Q: The target is a dynein light chain from Paragonimus: MSTELNALEKGSIVIRHLDLSEEMKMDAIKFSEEALQCKMAPKTMSFHIKQEFERKYGPVWHCVVGKNFASYVTHEAEHFIHFLLGDLGIILYKCGESSMRKTGDQVPEDYI

The starting binder is a nanobody: QVQLVESGGGLVQAGDSLRLSCAASGRTSGIYVMGWFRQAPGKERERVASIGVLLGNKDYADSVKGRFTISRDNAKRTLYLQMNTLKPEDTAVYYCAAADTGKQIYWGQGTQVTVSS

What is the site like?

A: It is mostly helical and lies toward the target's N-terminus, mixing hydrophobic and charged side chains. The starting nanobody has no reliably modelled position on it. All structures and binding effects here are computed predictions, not measurements. Numbering runs sequentially along each chain rather than by an antibody scheme.

Q: How does L54->Q + T101->Y fare against the starting design?

A: It is predicted to fare better, and becomes the current lead. A defined pose appears: Q54 in CDR2 rests against target V14 and I15 and hydrogen-bonds to the I15 backbone, while Y101 in CDR3 meets target V14 and R16. Either the amide or the broad ring could be responsible.

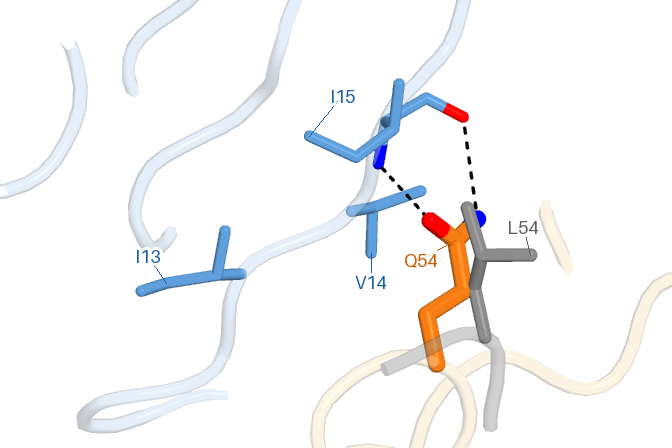
L54->Q beside target I13, V14 and I15, with the old side chain gray, the new one orange and target residues blue. Only one of the repeated predictions is pictured each time, with dashes for its possible hydrogen bonds; the description keeps to bonds found in a majority of the models.

Q: What does Q54->L + Y101->L do to binding?

A: It impairs predicted binding, and the pose becomes uncertain. Leucine cannot make glutamine's hydrogen bond to target I15, and offers less surface than tyrosine to target V14 and R16. Either loss may matter.

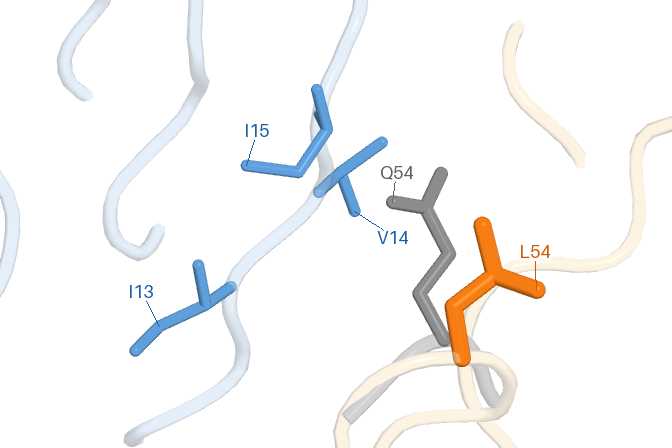
Q54->L overlaid on the earlier pose, near target I13, V14 and I15.

Q: Does I105->K leave binding unchanged?

A: No, computed binding goes down. I105 in CDR3 lies against target M1 and L8, and the mutant has no dependable pose. A charge probably suits those hydrophobic neighbors poorly.

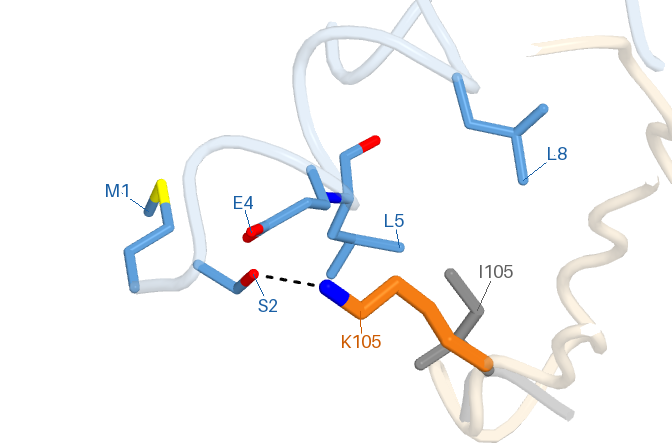
I105->K near target M1, E4, L5 and L8.

Q: Does L55->N + D59->T help or hurt?

A: It is predicted to hurt. In the current lead's CDR2, L55 touches target I13 and D59 touches target K10. The mutant, which cannot be placed reliably, gives up both a hydrophobic side chain and a negative charge beside a lysine.

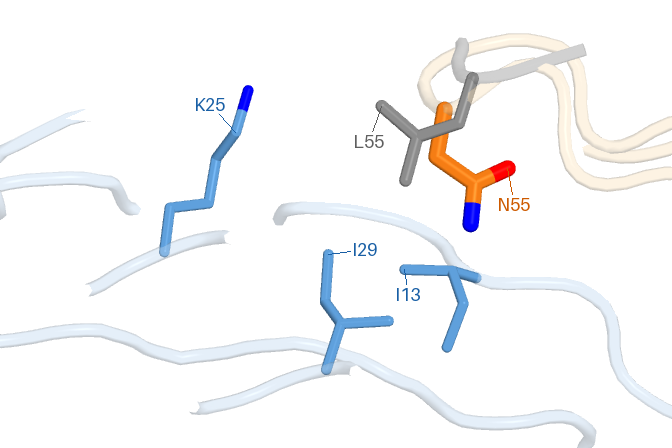
L55->N with target I13, K25 and I29.

Q: With V33->L + S50->T, does the binder hold on any differently?

A: Yes, it loses much of its predicted hold. V33 in CDR1 sits against target L8 and S12, while S50 in CDR2 touches that same leucine and hydrogen-bonds to its backbone. Both replacements add bulk, so crowding may explain why no clear pose remains.

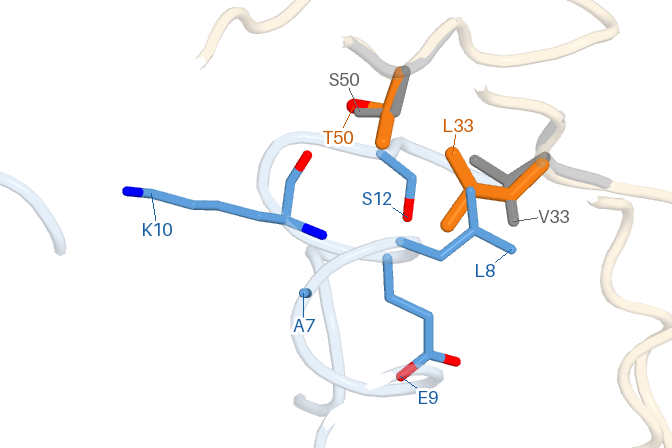
V33->L + S50->T overlaid on the earlier pose, near target L8 and S12.

Q: How does S50->D fare against the current lead?

A: Far worse in the prediction, with no settled pose. Serine's hydroxyl gives way to a larger, charged group, which is probably costly to bury against target L8 and its backbone.

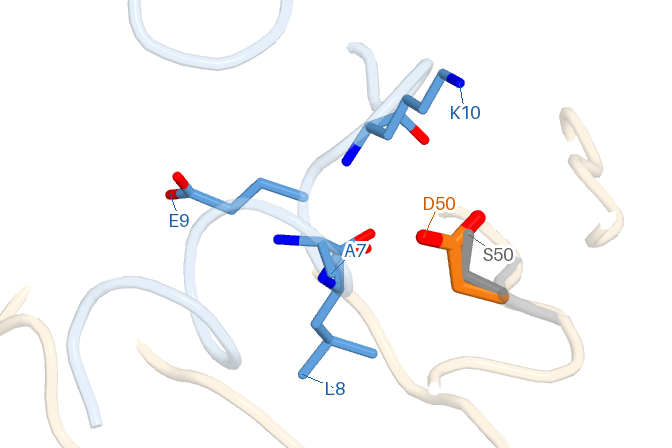
S50->D overlaid on the earlier pose, near target A7, L8 and E9.

Q: What does Y32->R + Q54->E do to binding?

A: It leaves predicted binding about unchanged, so the current lead stays. In CDR1, R32 replaces tyrosine's hydrogen bond to target E9 with a salt bridge. However, E54 only grazes target I13, V14 and I15, without the backbone hydrogen bond, and binder I105 loses target M1. Gain and losses may cancel.

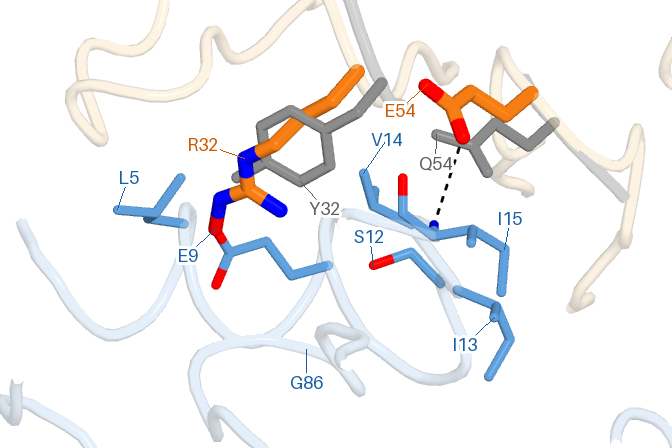
Y32->R + Q54->E with target E9, I13, V14 and I15.

Q: Does A97->M + A98->Y leave binding unchanged?

A: No, modelled binding goes down. Both CDR3 alanines only brush target L8, yet enlarging them leaves the pose uncertain. Light contact need not mean spare room: the larger side chains may crowd the interface or reshape the loop.

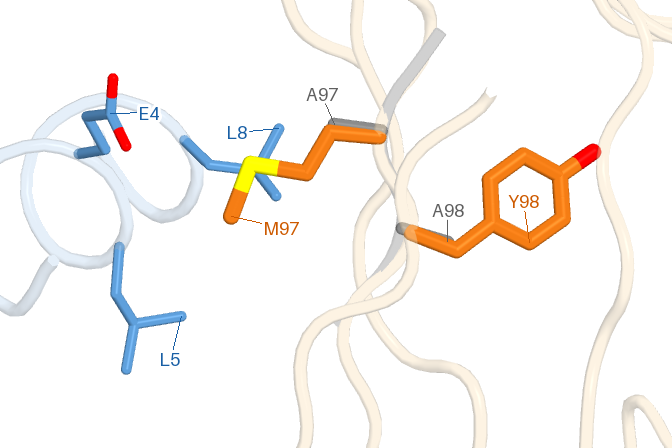
A97->M + A98->Y overlaid on the earlier pose, near target E4, L5 and L8.

Q: Does S50->Y help or hurt?

A: It hurts predicted binding badly, and no reliable pose emerges. Tyrosine keeps a hydroxyl, but its ring probably cannot fit where serine meets target L8. The threonine and aspartate mutants are also consistent with a tight space.

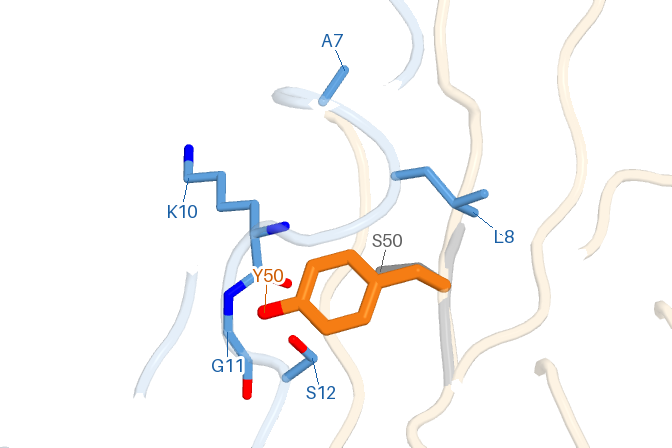
S50->Y overlaid on the earlier pose, near target L8, G11 and S12.

Q: If we swap in L55->H + Y101->L, does the hold change?

A: Not really; it is predicted to be about the same, and the current lead stays. H55 keeps target I13 and adds M26 and I29. Meanwhile L101 loses target R16 and scarcely reaches V14, and binder I105 loses target M1. This may be another even trade.

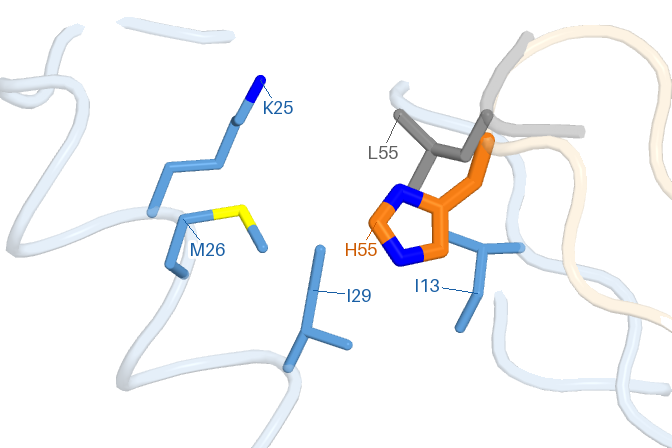
L55->H with target I13, M26 and I29.

Q: How does S50->A + K103->R fare?

A: It is predicted to fare far better, and becomes the current lead. A50 still touches target L8, without serine's hydrogen bond. In CDR3, K103 touches target L5 and pairs with E9, whereas R103 lies along target L5, E22 and M26 and forms a salt bridge with E22, despite the like charge of target K25 nearby.

The whole pose shifts. Binder Y32 leaves target V14 for S12, M26 and I29. Binder Q54 gives up its backbone hydrogen bond and moves to target E33 and Q37, and binder Y101 now meets target I29, K30 and E33. Alanine's small size and arginine's reach may both favor this arrangement, but their contributions cannot be separated.

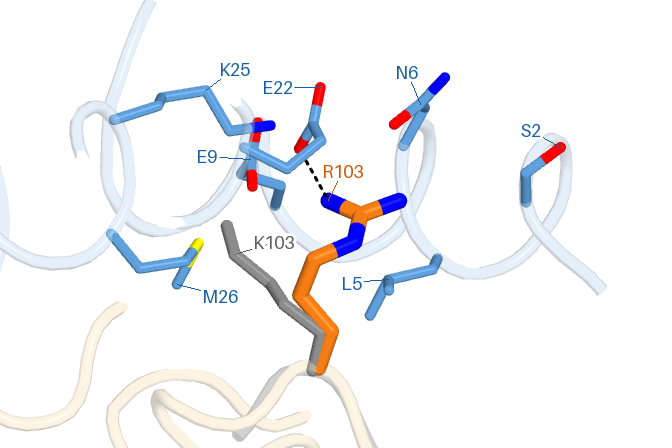
K103->R, with the old binder overlaid on the new pose, near target L5, E9, E22 and M26.

Q: What does Y32->W + A97->P do to binding?

A: It greatly impairs computed binding, leaving no trustworthy pose. Y32 hydrogen-bonds to target E9 and nestles against S12, M26 and I29, while binder A97 just grazes target L8. Tryptophan may be too large, or proline may distort the base of CDR3.

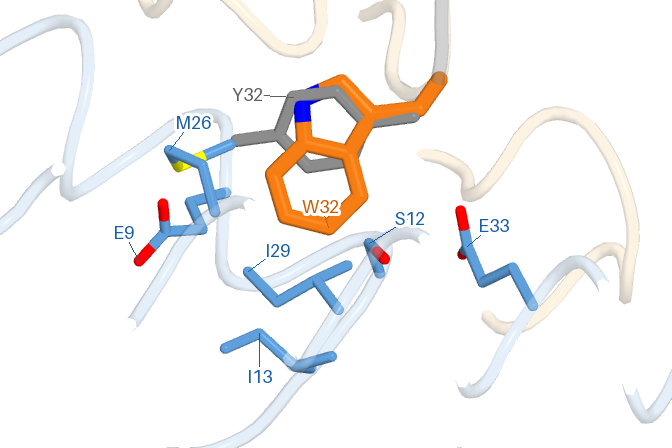
Y32->W overlaid on the earlier pose, near target E9, S12, M26 and I29.

Q: Does N57->D + Y101->P leave binding unchanged?

A: No, predicted binding drops sharply and the placement becomes uncertain. Proline removes the ring lying on target I29 and K30 and the hydroxyl bonded to E33. N57 in CDR2 only skims target G11, S12, L85 and G86, though a new charge there could also contribute.

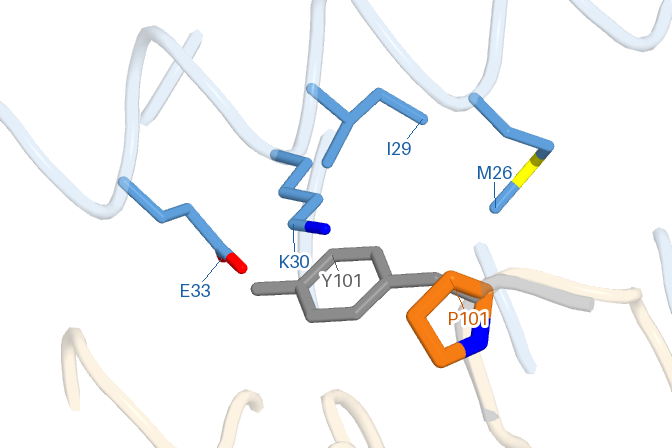
Y101->P overlaid on the earlier pose, near target I29, K30 and E33.

Q: On this current lead, does Q54->L + Y101->L help or hurt?

A: It is predicted to hurt a great deal. L54 keeps target E33 and Q37 and adds L36. L101 still touches target E33, but loses the hydrogen bond along with I29 and K30. Binder Y32 also loses target S12, M26 and I29. New hydrogen bonds from binder N57 to the backbone of target G11 and S12 apparently do not compensate.

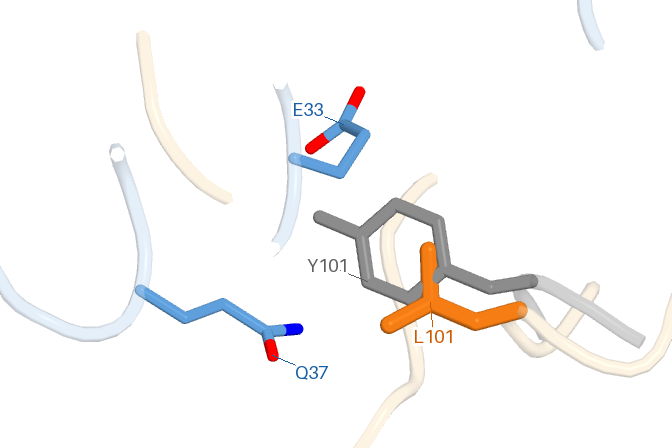
Y101->L, with the old binder overlaid on the new pose, near target E33 and Q37.

Q: With R103->Y, does the binder hold on any differently?

A: Yes, its modelled hold is far weaker. Tyrosine touches target M1 and E22 and hydrogen-bonds to the E22 backbone, but the salt bridge and the contacts with target L5 and M26 are gone. This spot seems to favor a long side chain with a positive tip.

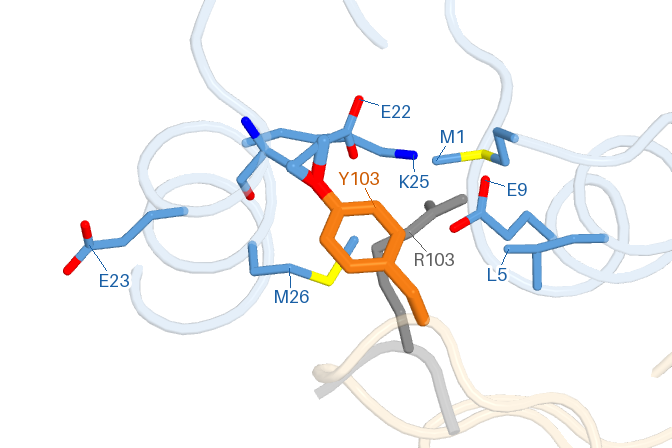
R103->Y with target M1, L5, E22 and M26.

Q: How does Q54->L fare alone?

A: It is predicted to fare better, and becomes the current lead. Leucine retains glutamine's contacts with target E33 and Q37 and adds L36, a plausible hydrophobic gain. In this pose, glutamine has no backbone hydrogen bond to lose. The result also points to Y101->L as the damaging edit when the two are paired in this pose.

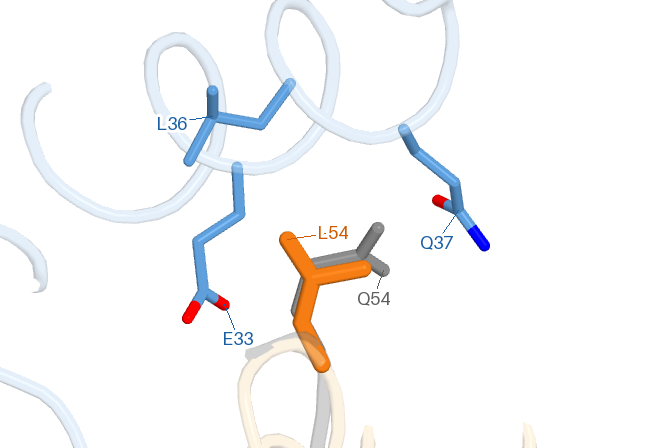
Q54->L with target E33, L36 and Q37.

Q: What does Y101->L + R103->L do to binding?

A: It severely impairs predicted binding, and no convincing pose remains. Leucines can supply neither Y101's hydrogen bond to target E33 nor R103's salt bridge to target E22. Hydrophobic character alone seems insufficient for this pair.

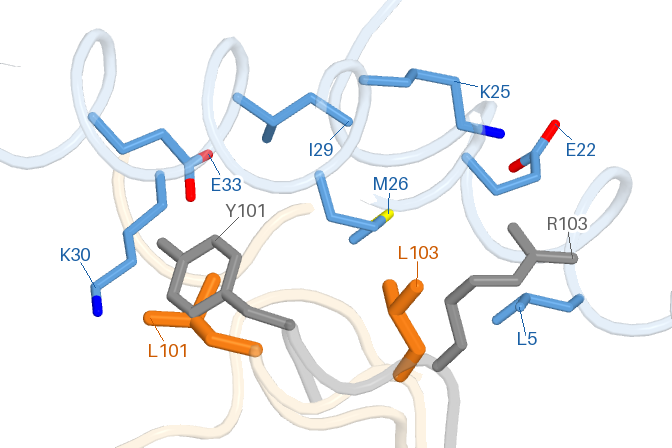
Y101->L + R103->L overlaid on the earlier pose, near target E22, M26, I29 and E33.

Q: Which design comes out best overall?

A: The one carrying S50->A + T101->Y + K103->R, with position 54 back at its original leucine. It is predicted to bind far better than the start, with a confidently modelled interface.

Its sequence is: QVQLVESGGGLVQAGDSLRLSCAASGRTSGIYVMGWFRQAPGKERERVAAIGVLLGNKDYADSVKGRFTISRDNAKRTLYLQMNTLKPEDTAVYYCAAADYGRQIYWGQGTQVTVSS

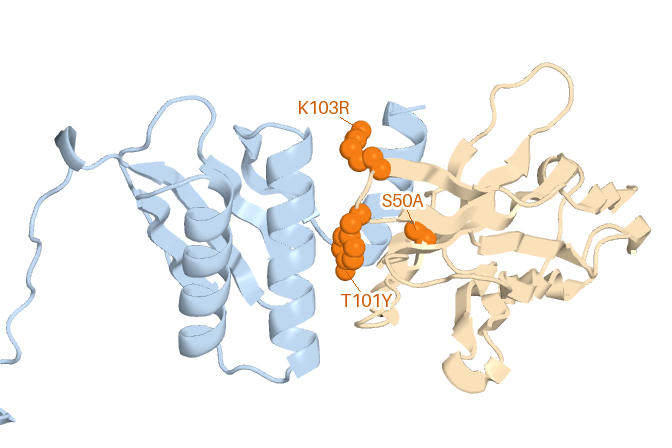
The final complex, with the target pale blue, the binder pale orange and side chains that differ from the start as orange spheres.

Q: What does this target want from a binder?

A: The predictions favor CDR3 side chains that combine packing with a polar bond: arginine at 103, crossing target L5 and M26 to pair with E22, and tyrosine at 101, covering target I29 and K30 while bonding to E33. In CDR2 they favor a small residue at 50 against target L8 and, in the final pose, leucine at 54 beside target L36.

Around these, binder Y32 meets target M26 and I29, V33 meets target L8, L55 meets target L36 and L85, and I105 meets target L5. Framework R45 forms a salt bridge with target E4, though no edit tests it.

The predictions disfavor bulk or negative charge at 50, lysine at 105, tyrosine at 103 and, in the final pose, leucine at 101. Larger residues at 33, 97 and 98, tryptophan at 32 and prolines in CDR3 also look unfavorable, but that evidence comes only from paired edits.